# Reshaping a nanobody against a YqcC-like protein

The target is a bacterial YqcC-like domain-containing protein, and the binder is a nanobody of 116 residues.

Target sequence: MADQHLAIAHTLRAITAEMQRQKMWQDKPPTAEQLGSKLPFCVDTLTFVQWLQWIMFPRLFVIIETASTLPNNSNMANMAEQALKSETADTEKLLALVVQLDKDINGH

Starting nanobody: EVKLVESGGGLVQPGGSLRLSCAASGSSVKFFAMGWYRQTPGKQRDLVADIIGESSTDYGDSVKGRFTISRDNTKNTVYLQMNSLKPEDTAVYYCYGQTRTGTIYWGQGTQVTVSS

Backbone model:
Amino acid sequence: MADQHLAIAHTLRAITAEMQRQKMWQDKPPTAEQLGSKLPFCVDTLTFVQWLQWIMFPRLFVIIETASTLPNNSNMANMAEQALKSETADTEKLLALVVQLDKDINGH
Amino acid sequence: EVKLVESGGGLVQPGGSLRLSCAASGSSVKFFAMGWYRQTPGKQRDLVADIIGESSTDYGDSVKGRFTISRDNTKNTVYLQMNSLKPEDTAVYYCYGQTRTGTIYWGQGTQVTVSS
Repeated sequence: MADQHLAIAHTLRAITAEMQRQKMWQDKPPTAEQLGSKLPFCVDTLTFVQWLQWIMFPRLFVIIETASTLPNNSNMANMAEQALKSETADTEKLLALVVQLDKDINGH
Repeated sequence: EVKLVESGGGLVQPGGSLRLSCAASGSSVKFFAMGWYRQTPGKQRDLVADIIGESSTDYGDSVKGRFTISRDNTKNTVYLQMNSLKPEDTAVYYCYGQTRTGTIYWGQGTQVTVSS
């Protein structure tokens, strides 16, 4: 497994652990209609943490398992900063991990 | 329900060895990653070793060369061979497994104490 894919896998694990600690990790998926949104980040149907868990995580896990090419120019951090302001939990650690995930994907 | 059960902890003298085992029970869930963290009182859990995907291993700097992680995919079991143990290895060791949907399961922990 490439070092970049390994770094991404470690950061994804840290994100799951933090979301579970903050009780943001869901057991039941959103509806098929919500997951089928055509807008960026499914902003009309999902919270940012739902998009992260149910759209981004599965996509990245498939990329890592298949050793496929990563997406270019990841910039989830800007959306995360805005979207996480509406969460009632302390989101500083989660935001830092999303920033790290962007860096990992972009080759930093 | 997925349940991870650790075994193999205990008291050992410096320079000794222990082998930890962790088995998933009550489920046929497949793990993307399995591994070990350890925690001393008042500190966060630190990565000891893991296996990610089929064969990618990683180790914490302080255990590299002394500890070896291995996995039996047919039994959903992960092992940690700990050699040349030092007092600073004293901690509660936690097994984890992360599924292909991202969910992390943790064991309840097993105490390892390295002391004269």

The site is mostly helical. One stretch of the target presents L6, A9, H10, R13 and T16, and another presents F61, I64 and E65, mixing greasy surfaces with charges. Numbering runs sequentially along each chain, without an antibody numbering scheme. Every structure and effect here is computed, and none has been confirmed by experiment.

## 1. Q98R

Nanobody Q98, in CDR3, rests against the target's R13. Swapping in arginine is expected to hurt badly. The model finds no convincing pose, plausibly because two positive charges would meet.

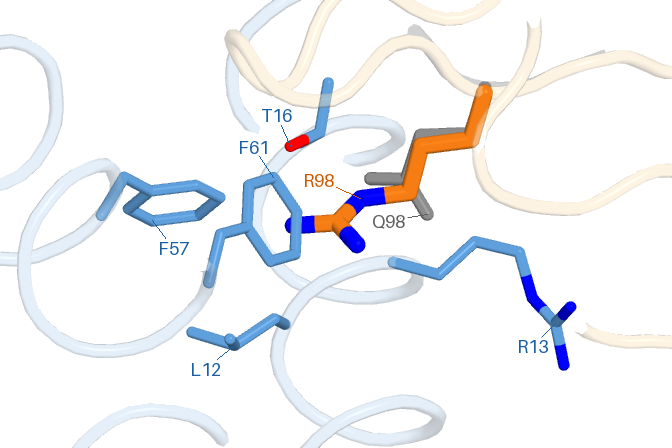
Q98R laid onto the earlier pose near target R13, T16 and F61, with the old side chain gray, the new one orange and target residues blue. Dashes in these pictures mark polar contacts in a single prediction; the discussion ignores those that don't recur across predictions.

## 2. I52V

In CDR2, I52 lies against target M1, L6, A9 and H10. With valine, the ranking is essentially unchanged. V52 keeps only L6, and nanobody S56 loses target M1, so those lost contacts seem dispensable. The starting design stays.

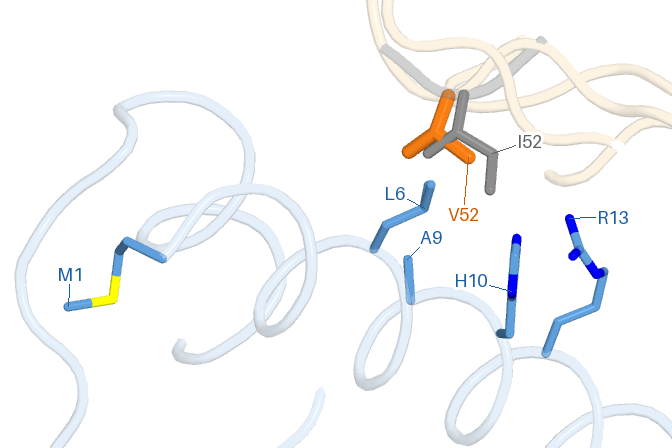
I52V beside target M1, L6, A9 and H10.

## 3. D50W

D50, also in CDR2, forms a salt bridge with target R13. The tryptophan variant ranks far lower. It has no reliable pose; the large ring may crowd the arginine as well as removing a charge partner.

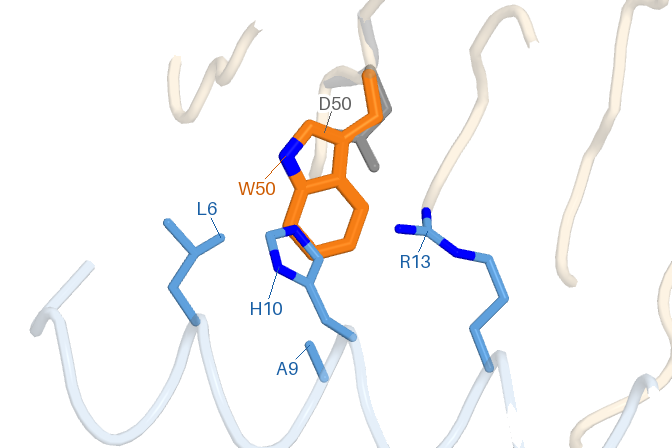
D50W laid onto the earlier pose near target H10 and R13.

## 4. S28I and Q98E

S28 in CDR1 has no lasting contact with the target, while Q98 leans on target R13. The pair's predicted effect is strongly negative. No dependable pose emerges, although glutamate might seem a natural partner for arginine. Either mutation could be responsible.

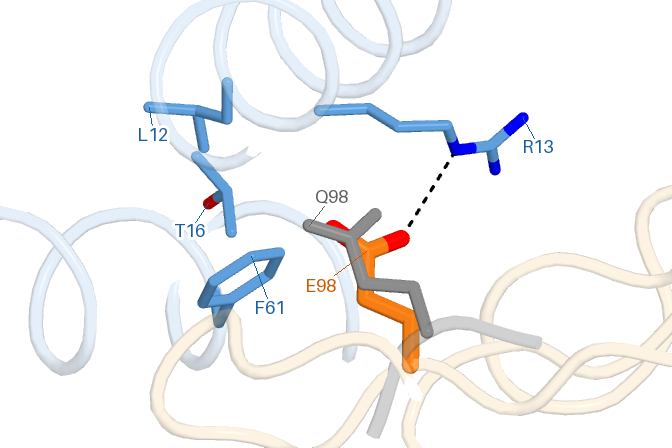
Q98E near target L12, R13, T16 and F61.

## 5. I52W

Tryptophan now replaces the isoleucine that covers target M1, L6, A9 and H10. This design is much less likely to bind, by the model. Its placement is uncertain. Since valine is tolerated, excess bulk is the likely problem.

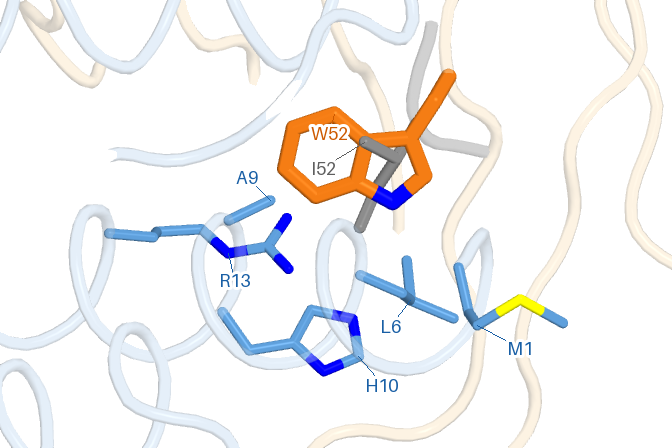
I52W near target M1, L6, A9 and H10.

## 6. F32M

F32 in CDR1 spans target A9, F61, I64 and E65. Methionine is expected to make a far weaker binder. The model cannot settle on a pose, suggesting that a flexible chain substitutes poorly for the flat ring.

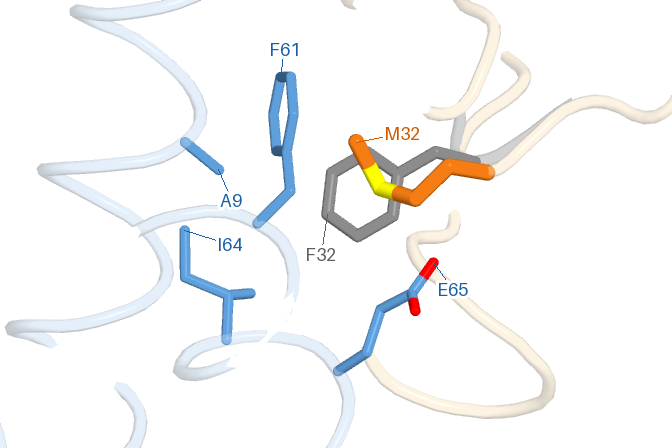
F32M near target A9, F61, I64 and E65.

## 7. G53L

Nanobody G53, in CDR2, has no side chain and no consistent target contact. Leucine is expected to help, and this becomes the best design so far. L53 meets target L6 and A9, probably adding useful hydrophobic burial. The pose shifts: nanobody F32 trades target I64 and E65 for R13 and F57, and D50 loses its salt bridge.

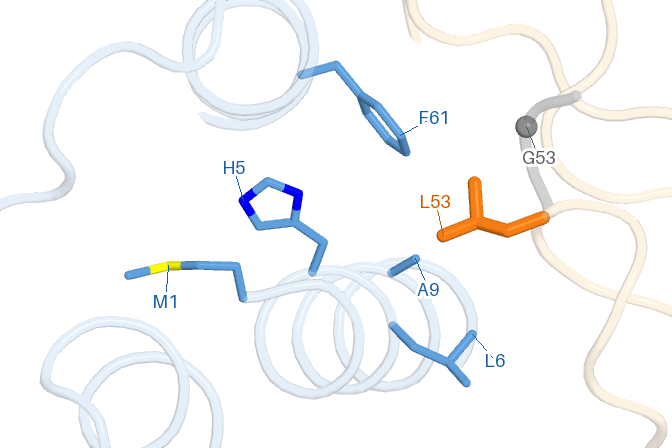
G53L beside target L6 and A9.

## 8. A33F and G102S

A33 in CDR1 only grazes target R13, and G102 in CDR3 now just brushes target W25 and F57. Together, the mutations rank higher and are carried forward with G53L.

F33 packs against target A9, R13 and F61. S102 nestles against target Q53 and P58, hydrogen bonding to the Q53 backbone. The pose shifts again, bringing framework Q44 and L47 onto target R21 and R13, respectively. Both new side chains plausibly fill empty space, but neither can be credited alone.

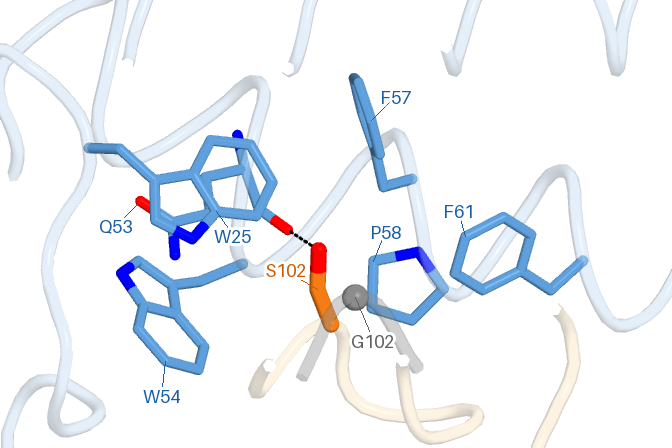
G102S near target W25, Q53, F57 and P58.

## 9. I52V and R100D

I52 now touches target M1 and A9, and R100 in CDR3 forms a salt bridge with target E65. Against the best design so far, this pair ranks far lower. The nanobody docks differently, with V52 on target L35 and I55, and D100 hardly reaching target P29 and W54. Charge reversal is the likelier cause, since I52V was neutral earlier, though in a different background.

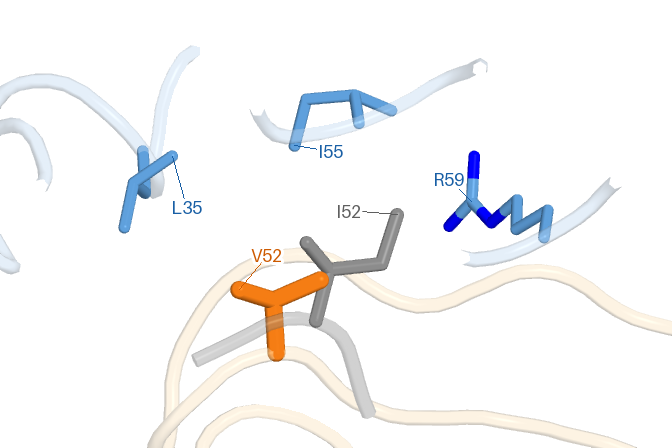
I52V near target L35, I55 and R59, with the old binder laid onto the new pose.

## 10. F32E

F32 currently sits on target A9, F61 and I64. The predicted effect of glutamate is sharply negative. In a different pose, E32 merely skims target W54. The original greasy patch probably cannot accommodate a charge.

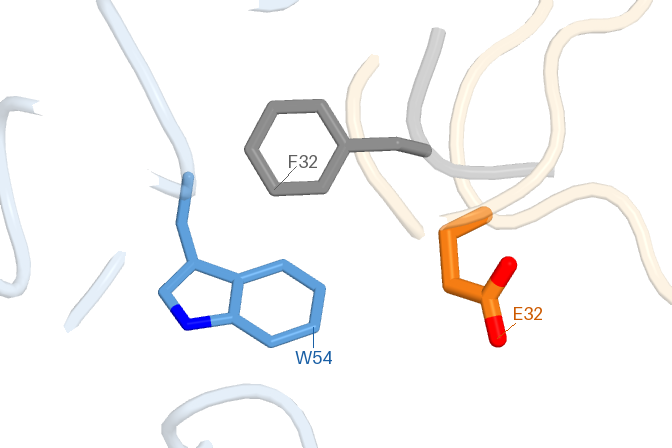
F32E near target W54, with the old binder laid onto the new pose.

## 11. L53Y

Since the last accepted mutations, nanobody L53 lies against target E65. Tyrosine is expected to give a weaker binder. Y53 keeps that contact and adds a hydrogen bond to E65, so the contacts do not explain the decline. An extra bond is no guarantee of improvement.

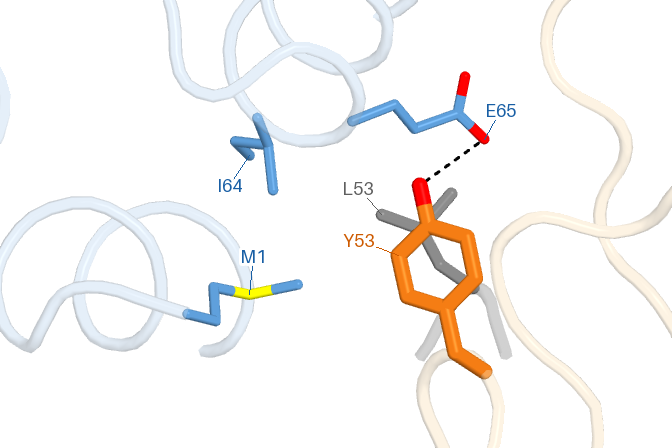
L53Y near target M1, I64 and E65.

## 12. Y96N

Y96, at the base of CDR3, now has only a glancing contact with target R13. Asparagine is expected to hurt. N96 is equally peripheral, but nanobody Q44 loses target R21, and nanobody L47 and D58 stop packing against R13. The tyrosine may support the surrounding binding surface.

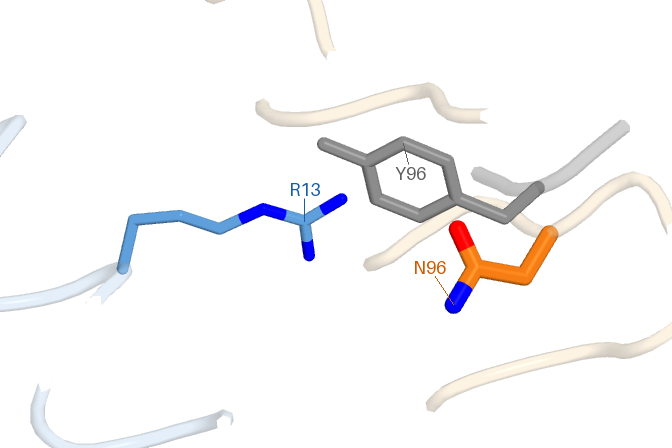
Y96N near target R13.

## 13. F32V

Valine replaces the ring that contacts target A9, F61 and I64. The design ranks lower. V32 retains only F61, while nanobody F33 loses target A9 and L53 loses target E65. Valine seems unable to cover the patch as the ring does.

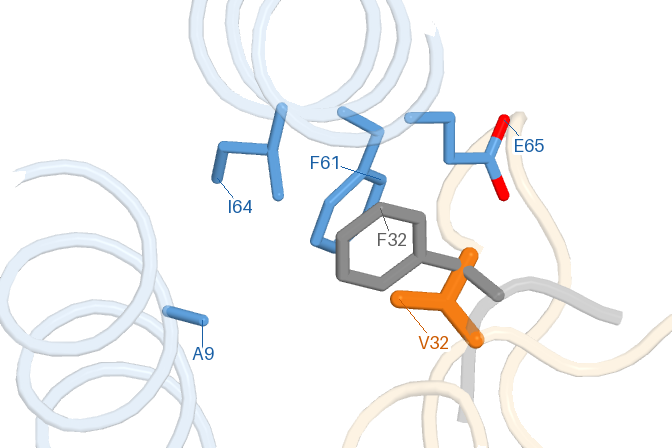
F32V near target A9, F61, I64 and E65.

## 14. S56R and R100G

S56 in CDR2 scarcely meets target M1 and L6, whereas R100 pairs with target E65. The double mutant is less likely to bind, by the model. R56 reaches target L6 and hydrogen bonds to H10, and nanobody K30 takes over the bridge to E65. These gains may not offset losing R100, but the two effects cannot be separated.

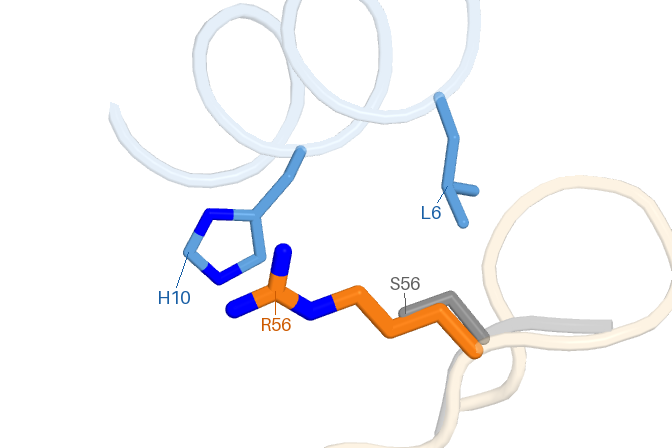
S56R near target L6 and H10, with the old binder laid onto the new pose.

## 15. F32L

Leucine takes the place of F32 over target A9, F61 and I64. This is expected to hurt a great deal. L32 holds only F61, and nanobody Q44 and L47 lose their contacts with target R21 and R13. Hydrophobicity alone appears insufficient, though the contacts do not show why leucine fares worse than valine.

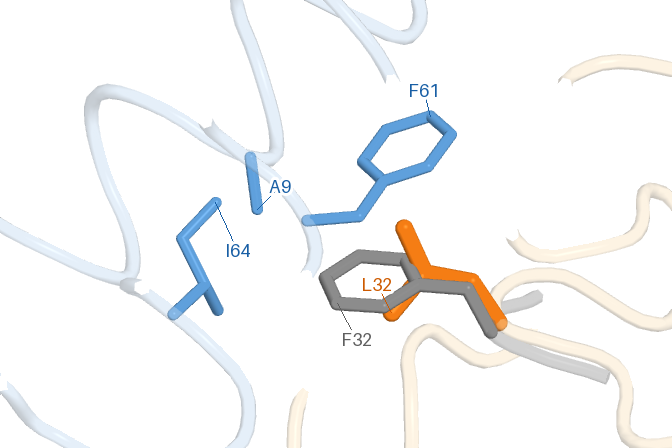
F32L near target A9, F61 and I64.

## 16. R100E

Here R100, the partner of target E65, is mutated alone. The predicted effect is negative. The nanobody adopts another pose, with E100 against target P29. Losing the salt bridge and facing a like charge probably disfavor the earlier arrangement.

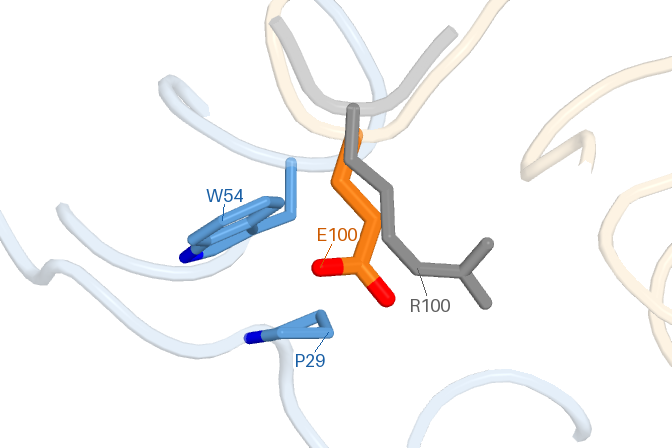
R100E near target P29 and W54, with the old binder laid onto the new pose.

## 17. I104L

I104 in CDR3 now rests on target W25. The leucine variant is expected to be a stronger binder and is kept. L104 touches both W25 and Q20 on the target. Nanobody Q98 gains a hydrogen bond to target T16, and framework W106 reaches Q20. Moving the side chain's branch outward may let this edge fit more closely.

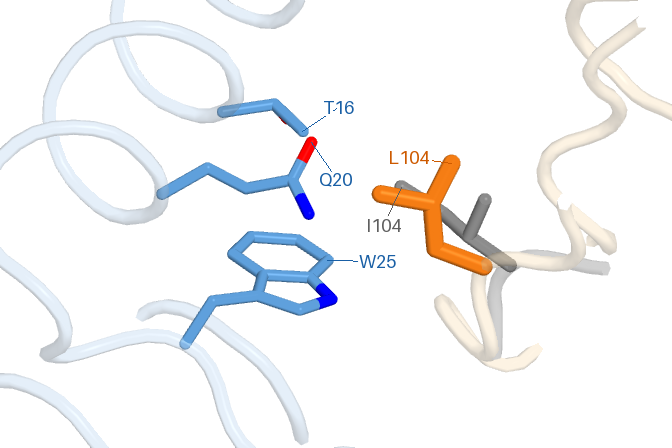
I104L near target T16, Q20 and W25.

## The resulting design

The best design overall carries A33F, G53L, G102S and I104L. It ranks far higher than the start, and its interface is predicted with confidence.

Final sequence: EVKLVESGGGLVQPGGSLRLSCAASGSSVKFFFMGWYRQTPGKQRDLVADIILESSTDYGDSVKGRFTISRDNTKNTVYLQMNSLKPEDTAVYYCYGQTRTSTLYWGQGTQVTVSS

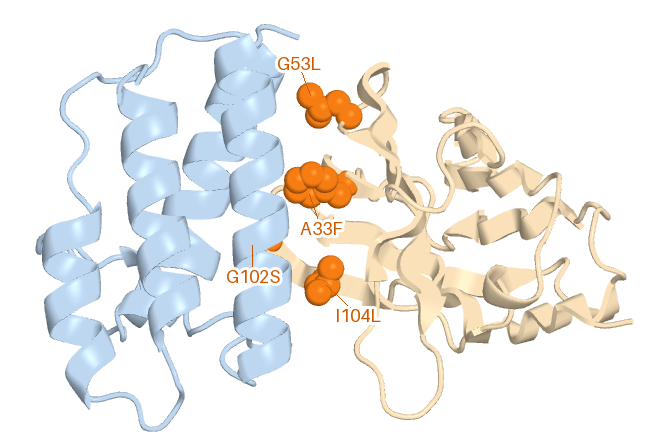
The final complex, with the target pale blue, the nanobody pale orange and the changed side chains as orange spheres.

## What this target wants

The predictions favor aromatic cover for the target's A9, F61 and I64 patch. Nanobody position 32 prefers phenylalanine to every replacement tried. Beside it, F33 adds a second ring, though its benefit is seen only together with S102, which hydrogen bonds to the backbone of target Q53.

They also favor complementary charges: R100 against target E65, and D50 and D58 around target R13 in the final model. Medium-sized aliphatic side chains suit the edges, with leucine at nanobody positions 53 and 104 and isoleucine at 52, where valine is tolerated in the starting design. Q98 and Y96 are worth keeping.

The predictions argue against tryptophan at nanobody positions 50 and 52, tyrosine at 53, arginine at 98, and acidic residues at 32 or 100.